Side-chain chemistry of a nanobody against a Vibrio outer membrane protein

A site built largely from loops asks a binder to satisfy exposed backbone groups, accommodate acidic side chains and cover scattered hydrophobic ones, all in competition with water. Such a site is examined here on an outer membrane protein beta-barrel domain-containing protein from Vibrio, with a nanobody as the binder. All structures and binding outcomes are computed, not measured.

Target sequence: MELKLSWVLAPLLVATSFPSFSSPETNEIKYDYFYADLSAGSLNENLGVNNNVTALSIGGNYLWTDNVLVTLDYTARFIHPSATTTEFYTLLPGVAYRYPLLDKLDVIAGAKLGYLWASQTLDATDQELFKDNEMMWGASLELKYALTKAWELAMRGELNSSDLADVGVFHVRADYQFSSNLSVGGFYTHRDGDYQTAEINGNATTNEGGISLRYLY

Starting nanobody: DVQLVESGGGSVQAGGSLRLSCAASGRLSDFKLVAWFRQAPGKEREFVVAIFISTGKASYADSVKGRFTISVDNAKDTVYLQMNSLKPEDTAVYYCAAERKGDTDYDSSFYWGLGTQVTVSS

A model of the two together, with the target as the first chain:
């Protein structure tokens, strides 16, 4: 058995050594890609009612070993229900572990640690009302299912926490690989969060739908 | 239909104090944000302060920080601006403005009052 010279393997080997499932000989789920996501939705409303939330995400996923992922996610979110615009930017490097639960089904558990930048602006005058930044962490559990060689389904639950916000995320998606290097997808994201920002000190929800492009490498 | 009525303006000597009031025609809890703006003759309208009704957090312009205090009285549906240590540069018409909560239309805008004159003599 050849081991990569990566020093990260020891904790994961211990975690998977008992009781473990055998990895399938073939794994149709693709983990090596860059992505760009664009989404829109509604704050405290049903999806598509007023489109007062928009987001852009970019990032990458890299399968470091057979079971360990390294990830990086950058997200810009814009919330503008009327006369104000709130902006959230996050940069979240992370690691994740995949368990091949069944032949075409992987379970992925992940952790992220990075930064949140938040600001709020009054649209009529461009006056900045609030600006802050904080460290942010996240933990996630995801199911990925290879429906076919071209179609992937996924469902993810995530918790993100900082001094400015504690957010629960539910995310479902389907992705279609239409070439050797490109995949297009659609997704739905529900966020339910407790915020300590200047505008919101309490619970708020968003419902967002979006499209995704992946470059598979 | 929302109306905002300012009161409490007037003339005062430099170093003095005034308290402005902004009374809303509906419940104050129906608003996200209430703000004060001011406009001196020959100048553009400038931001003074905003308060978020749900949190009670306020953001002040640098020129008034430490001298002005915004507060909310939900029982009277009124927002107050306490202006202390007034300077001649504070002379302006002061406008109350507010953003309403929770329409399904995202093109809602501020509702503006008619303004109240504040004059600070040197």
């Amino acid at each position: 058995m050849e081991l990569k010279l990566s020093w990260v393997l020891a904790p994961l080997l211990v975690a998977t050594s008992f009781p473990s499932f055998s990895s399938p000989e073939t794994n149709e789920i693709k983990y090596d890609y860059f992505y760009a996501d664009l989404s829109a939705g509604s704050l405290n409303e049903n999806l598509g009612v007023n489109n007062n939330v928009t987001a852009l995400s970019i990032g990458g996923n890299y399968l470091w070993t057979d079971n360990v992922l390294v990830t990086l996610d950058y997200t810009a979110r814009f919330i503008h229900p009327s006369a104000t615009t709130t902006e959230f930017y996050t940069l979240l490097p992370g690691v994740a572990y995949r368990y091949p639960l069944l032949d075409k089904l992987d379970v992925i558990a992940g952790a992220k640690l990075g930064y949140l930048w938040a600001s709020q602006t009054l649209d009529a005058t461009d006056q900045e009302l609030f600006k802050d930044n904080e460290m942010m962490w996240g933990a996630s559990l995801e199911l990925k299912y290879a429906l076919t060689k071209a179609w992937e389904l996924a469902m993810r639950g995530e918790l993100n926490s900082s001094d400015l916000a504690d957010v629960g995320v539910f995310h479902v998606r389907a992705d279609y690989q239409f070439s050797s290097n490109l995949s297009v997808g659609g997704f739905y994201t529900h966020r339910d969060g407790d915020y300590q920002t200047a505008e919101i000190n309490g619970n708020a929800t968003t419902n967002e739908g979006g499209i995704s492009l992946r470059y598979l490498y | 239909d929302v109306q905002l009525v300012e009161s409490g303006g007037g003339s005062v000597q430099a170093g003095g104090s005034l308290r402005l009031s902004c009374a809303a025609s509906g419940r104050l809890s129906d608003f996200k944000l209430v703000a004060w703006f001011r406009q001196a003759p020959g100048k553009e309208r400038e931001f003074v302060v905003a308060i978020f009704i749900s949190t009670g957090k306020a953001s002040y312009a640098d020129s008034v920080k430490g001298r002005f205090t915004i507060s909310v009285d939900n029982a009277k549906d009124t927002v107050y601006l306490q202006m202390n240590s007034l300077k001649p540069e504070d002379t302006a018409v002061y406008y109350c403005a507010a953003e309403r909560k929770g329409d399904t239309d995202y093109d809602s805008s501020f509702y503006w009052g008619l303004g109240t004159q504040v004059t600070v003599s040197s």

Numbering is sequential along each chain and follows no antibody scheme. Initially, binder Lys32 in CDR1 forms a salt bridge with target Glu199. CDR2 lies against target Leu129 and the segment around Ala198, CDR3 meets target Ser82, Ala83 and Leu122, and the framework contributes Phe37 and Phe47. Each round modifies the incumbent, the best design so far, and is judged against it.

Round 1. Thr55Val/Tyr106Thr, in short, is predicted to weaken binding. In the incumbent, binder Thr55 hydrogen-bonds to the backbone of target Ala198, while binder Tyr106 only grazes the target. Valine keeps threonine's shape without its hydroxyl, a plausible cost, but the variant cannot be placed reliably and is discarded.

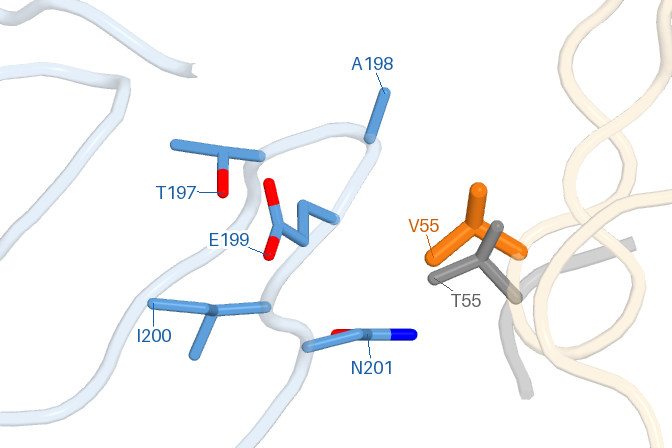
Thr55Val beside target Thr197 to Asn201, with the old side chain gray, the new one orange and target residues blue. In every panel, a dashed line is a polar contact in that particular model; the text counts only contacts that most of the models share.

Round 2. The Ser59Tyr/Tyr106Ile variant is predicted to lose affinity. Binder Ser59 rests against target Leu129 and hydrogen-bonds to its backbone, where an aromatic ring may not fit. No dependable arrangement of the complex emerges to confirm this.

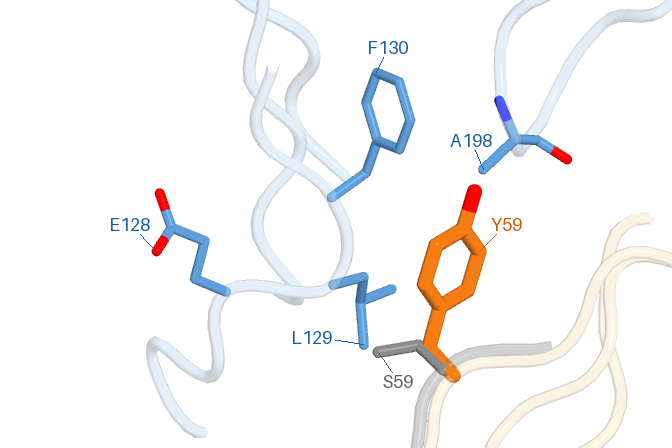
Ser59Tyr, overlaid on the earlier pose, near target Glu128, Leu129 and Phe130.

Round 3. Thr55Ile/Tyr106Lys is modelled as an affinity-reducing change. The binding geometry becomes uncertain. Isoleucine offers no polar side chain to the backbone of target Ala198, although the new lysine could equally be responsible.

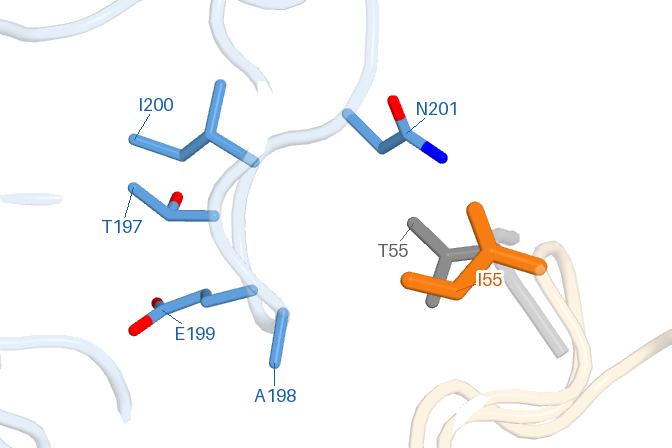
Thr55Ile beside target Thr197 to Asn201.

Round 4. For Thr55Phe/Tyr106Trp, the predicted result is weaker binding. Both side chains grow, and the nanobody finds no convincing placement. Crowding, or a lost hydrogen bond to target Ala198, may contribute. The starting design remains the incumbent.

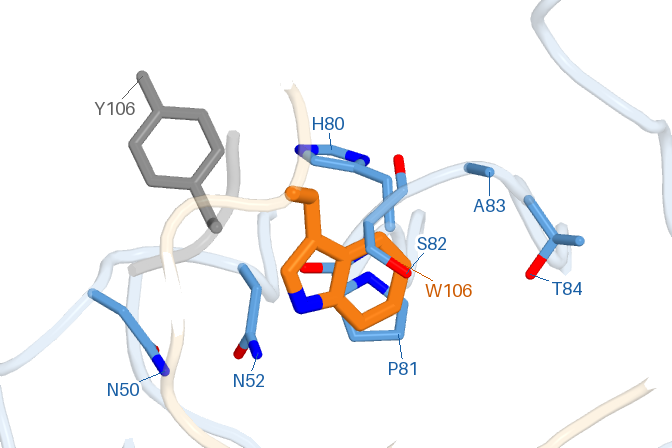
Tyr106Trp, overlaid on the earlier pose, near target Asn50, Asn52 and His80 to Thr84.

Round 5. The Lys32Arg/Glu99Asp variant is expected to gain substantial affinity. Binder Arg32 retains the salt bridge to target Glu199 and adds packing against target Pro81 and a hydrogen bond to Ser82, its broad guanidinium group apparently helping to span two loops. Binder Asp99 keeps glutamate's hydrogen bonds to target Ser82 and the Ala83 backbone, and binder Thr55 gains contact with target Glu199. Both substitutions are carried forward, their separate contributions unknown.

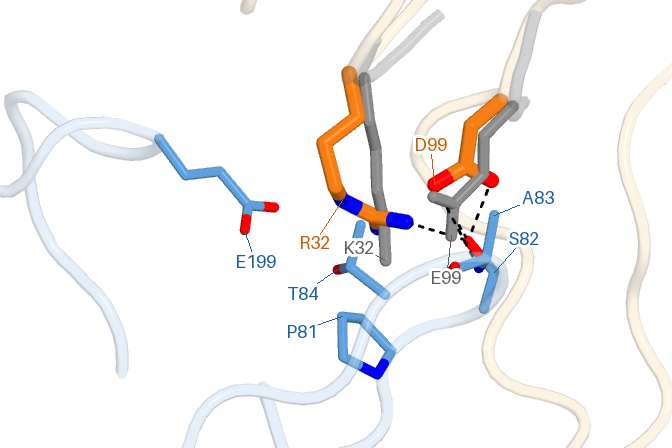
Lys32Arg/Glu99Asp with target Pro81 to Thr84 and Glu199.

Round 6. Arg32Val/Thr55Arg is computed to be strongly affinity-reducing. No trustworthy complex results. Valine cannot reproduce the salt bridge to target Glu199, and arginine may be too large for threonine's place against target Ala198 to Ile200.

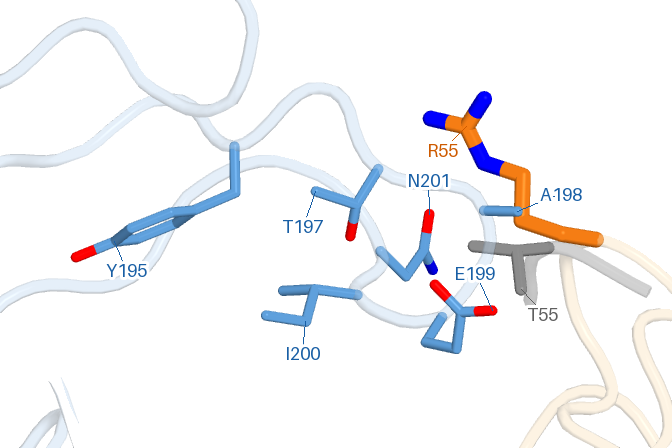
Thr55Arg near target Tyr195 and Thr197 to Asn201.

Round 7. In brief, Gly56Arg/Asp99Glu is predicted to bind less well. Binder position 56 makes no lasting target contact before or after. Binder Glu99 keeps the hydrogen bonds to target Ser82 and Ala83, but binder Thr55 loses its packing against target Glu199. This mirrors round 5 and suggests that the shorter acid fits better, though losing glycine's flexibility may also matter.

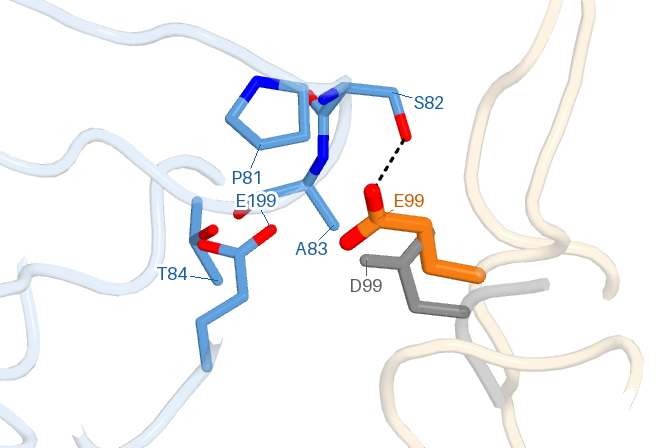
Asp99Glu with target Pro81 to Thr84 and Glu199.

Round 8. The Arg32Phe/Phe52Leu variant is predicted to lose much affinity. It removes the binder's charged partner for target Glu199, along with a ring that lies against target Gln120, Leu129, Ala198 and Glu199. Either loss could explain why its position on the target is unresolved.

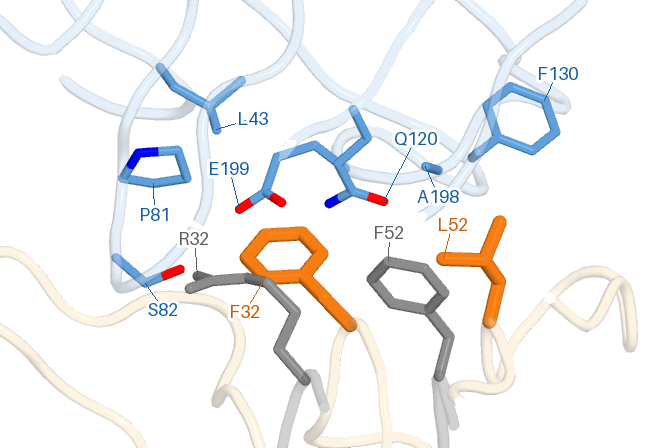
Arg32Phe/Phe52Leu among target Pro81, Ser82, Gln120, Phe130, Ala198 and Glu199.

Round 9. Thr55Ile/Asp99Glu is, by prediction, a sharply affinity-reducing change. Its contacts cannot be assigned reliably. Glutamate at binder position 99 is compatible with a defined complex in round 7, so suspicion falls on isoleucine beside the backbone of target Ala198, or on the combination.

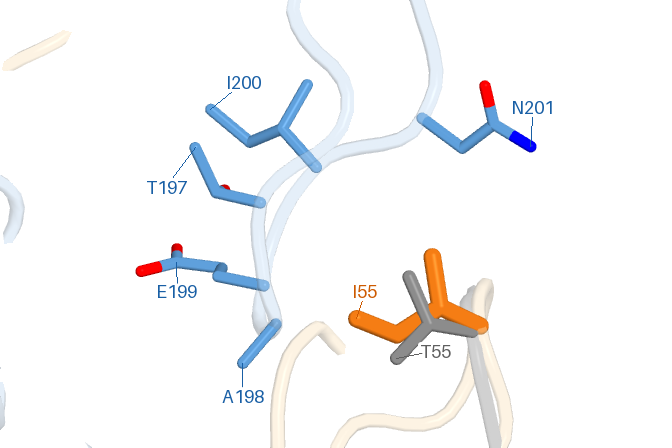
Thr55Ile, overlaid on the earlier pose, beside target Thr197 to Asn201.

Round 10. The computed outcome for Thr55Pro/Tyr106Phe is weaker binding. Binder Pro55 touches only target Asn201, giving up the hydrogen bond to Ala198, and binder Ser54 loses its bond to the target Glu199 backbone. The incumbent's Tyr106 hydrogen-bonds to the backbones of target Asn51 and Asn52, whereas phenylalanine merely brushes Asn51. Both substitutions remove a hydroxyl, which plausibly accounts for the decline.

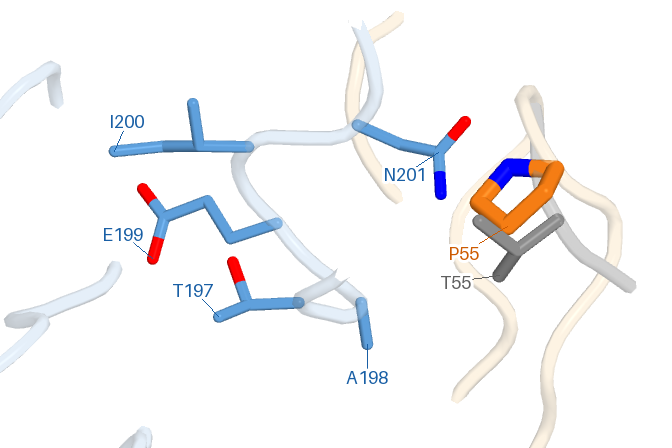
Thr55Pro beside target Thr197 to Asn201.

Round 11. The Phe52Met/Ala58Leu variant is expected to lose affinity. Binder Met52 keeps contact with target Ala198 and Glu199 but exchanges Gln120 and Leu129 for Phe130, which binder Leu58 now skims. Binder Ser54 and Thr55 both lose their hydrogen bonds to the target backbone, suggesting that the rigid ring helps hold CDR2 in register.

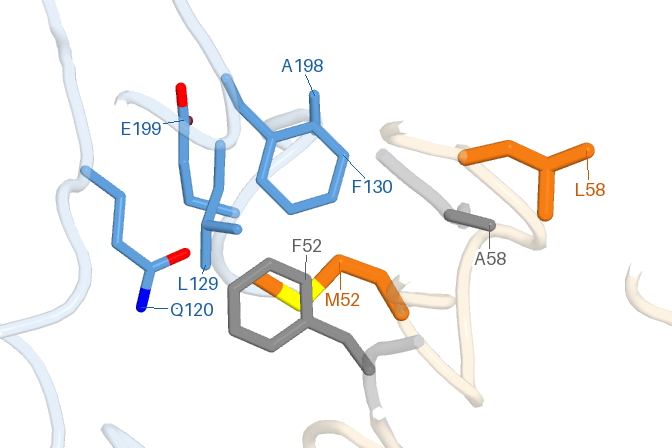
Phe52Met/Ala58Leu with target Gln120, Leu129, Phe130, Ala198 and Glu199.

Round 12. Phe52Arg/Ser108Arg is modelled as greatly reducing affinity. Long cations replace the binder's central ring and a small serine lying against target Ser82, and no credible binding mode remains. Despite the nearby acid, the surface around target Leu129 and Ala198 may tolerate buried charge poorly.

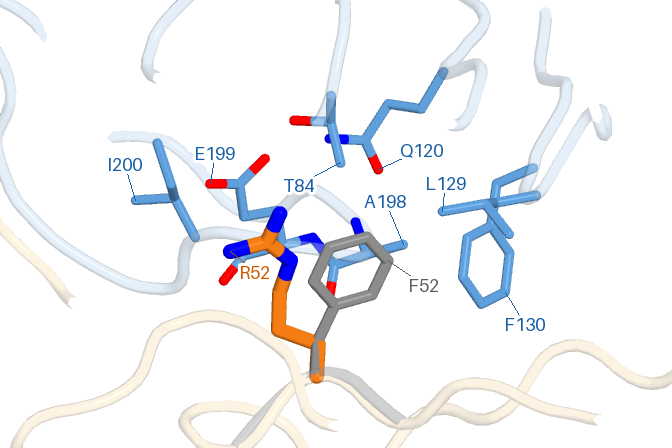
Phe52Arg, overlaid on the earlier pose, near target Gln120, Leu129, Ala198 and Glu199.

Round 13. Put briefly, Phe52Ile/Tyr106Phe is expected to bind far more weakly. Its placement is uncertain. Tyr106Phe removes the hydroxyl near target Asn51 and Asn52, but it accompanies a milder loss in round 10, which hints that a branched aliphatic group cannot replace the ring of binder Phe52.

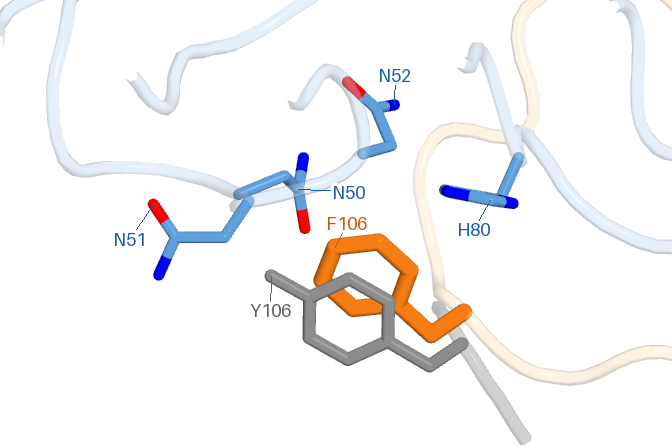
Tyr106Phe near target Asn50, Asn51, Asn52 and His80.

Round 14. The Ser108Asp/Ser109Gly variant is predicted to gain affinity. Binder position 108 shifts its packing from target Ser82 to Ala124, and position 109, previously without steady contact, lightly meets target Ser82 and Ala83. These modest contacts do not explain the gain, though glycine may let CDR3 settle differently. Both substitutions enter the incumbent.

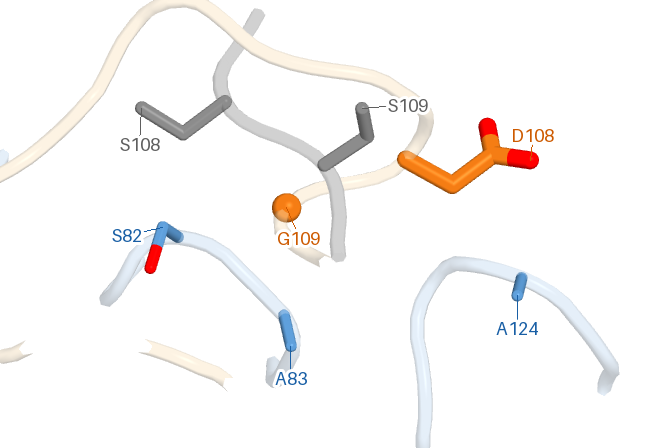
Ser108Asp/Ser109Gly, with the old binder overlaid on the new pose, near target Ser82, Ala83 and Ala124.

Round 15. Leu33Phe/Ser54His is computed to be a strongly affinity-reducing change. Binder Phe33 packs against target Ala83, Thr84 and Leu122, where leucine makes only marginal contact, but binder His54 forfeits the hydrogen bond to the target Glu199 backbone. Binder Thr55 loses packing, and binder Asp99 loses its bond to target Ala83 and sits near the like-charged target Glu199. The added hydrophobic contact seems insufficient to offset these disturbances.

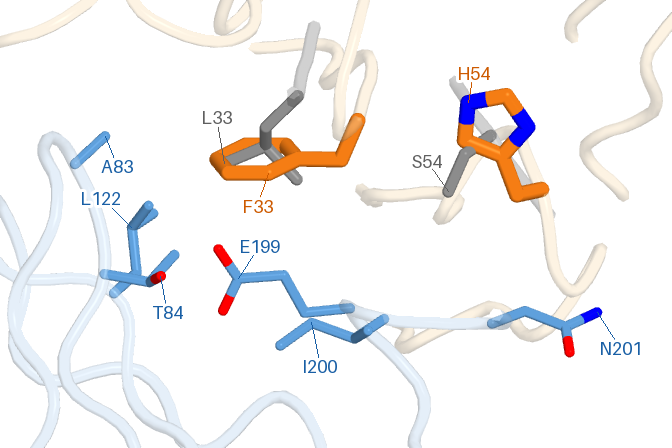
Leu33Phe/Ser54His with target Ala83, Thr84, Leu122 and Glu199 to Asn201.

Round 16. For Phe52Asn/Asp103His, the predicted result is much weaker binding. The variant has no well-defined pose. Because binder Asp103 makes no persistent target contact, the more probable cause is the small, polar asparagine failing to cover target Leu129 and Ala198.

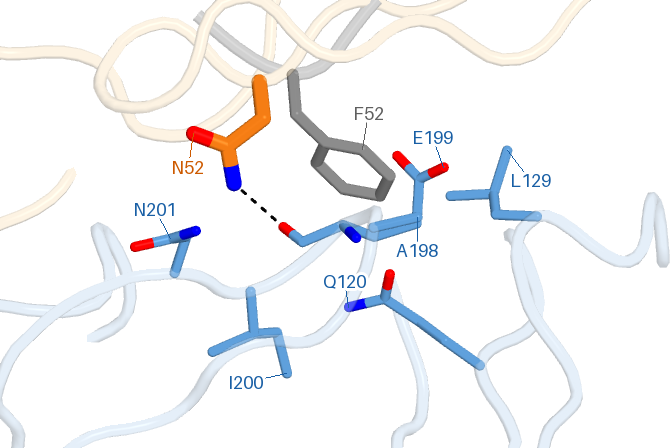
Phe52Asn near target Gln120, Leu129 and Ala198 to Asn201.

Round 17. The Asp99Pro/Gly109Leu variant is expected to keep roughly the incumbent's affinity. Binder Pro99 still packs against target Ala83 but loses both hydrogen bonds, and binder Leu109 scarcely reaches Ala83. In possible compensation, binder Arg32 bonds to the target Ser82 backbone, while binder Thr55 and Lys101 meet target Asn201 and Leu47, respectively. The acid thus appears dispensable, but the incumbent stands.

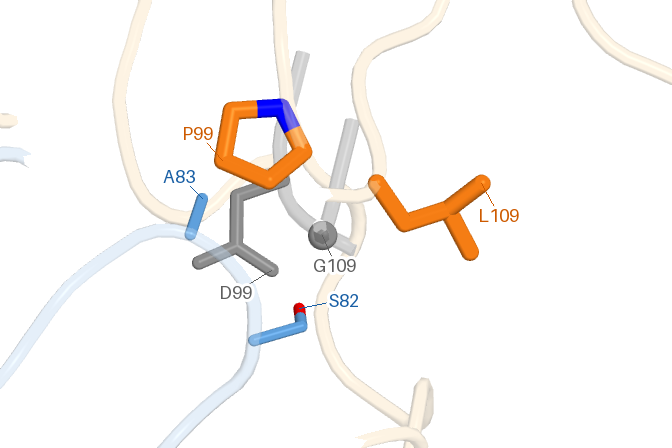
Asp99Pro/Gly109Leu beside target Ser82 and Ala83.

Round 18. Lys57Tyr/Asp99Leu is modelled as an affinity-enhancing change. Binder Tyr57 keeps lysine's contact with target Ala198 and adds the aromatic Phe130. Binder Leu99 packs against target Ala83 without aspartate's hydrogen bonds, and binder Phe110 loses contact with that alanine. Binder Arg32 and Ser59 gain bonds to the backbones of target Ser82 and Glu128, respectively. Aromatic packing and removal of an acid near target Glu199 may both help, and both substitutions are retained.

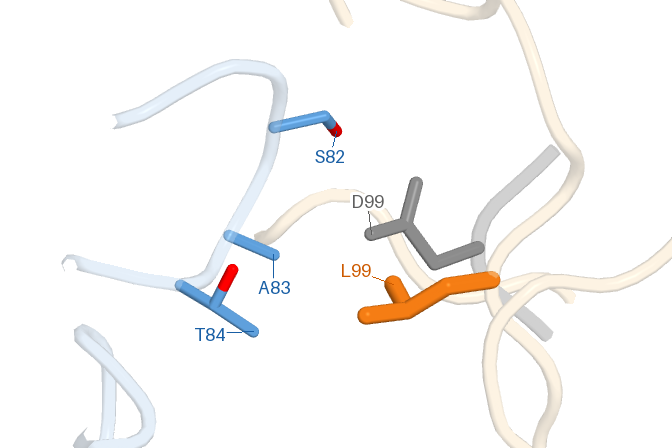
Asp99Leu beside target Ser82, Ala83 and Thr84.

The best design overall comes from round 18 and carries Lys32Arg/Lys57Tyr/Glu99Leu/Ser108Asp/Ser109Gly relative to the start. It is predicted to bind far better than the starting nanobody, with moderate confidence in the modelled interface.

Final nanobody: DVQLVESGGGSVQAGGSLRLSCAASGRLSDFRLVAWFRQAPGKEREFVVAIFISTGYASYADSVKGRFTISVDNAKDTVYLQMNSLKPEDTAVYYCAALRKGDTDYDDGFYWGLGTQVTVSS

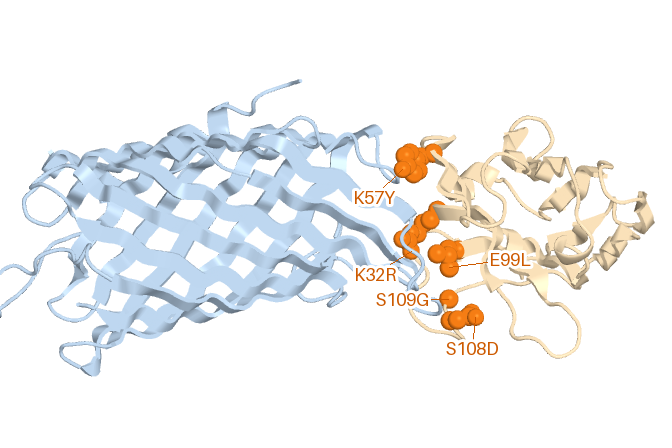
The final complex, with the target pale blue, the binder pale orange and side chains that differ from the start as orange spheres.

The predictions favor a binder that links the target's loops while satisfying their exposed backbone. Arginine at binder position 32 pairs with target Glu199 and also reaches Pro81, Ser82 and Thr84. In CDR2, Phe52 supplies a flat hydrophobic surface between target Leu129 and Ala198, Tyr57 extends the packing to target Phe130, and the small polar Ser54, Thr55 and Ser59 bond to the target backbone. Binder Phe47 and Phe110 cover target Leu122. Binder position 99 packs against target Ala83 and apparently needs no charge, while Asp108 and Gly109 are favored as a pair for unclear reasons.

The predictions disfavor removing the binder's cation at 32, replacing its ring at 52 with aliphatic or polar groups, and putting bulky or nonpolar residues at 54, 55 or 59. No variant replacing Tyr106 is favored either. Since every round changes two residues, each preference at a single position remains an inference.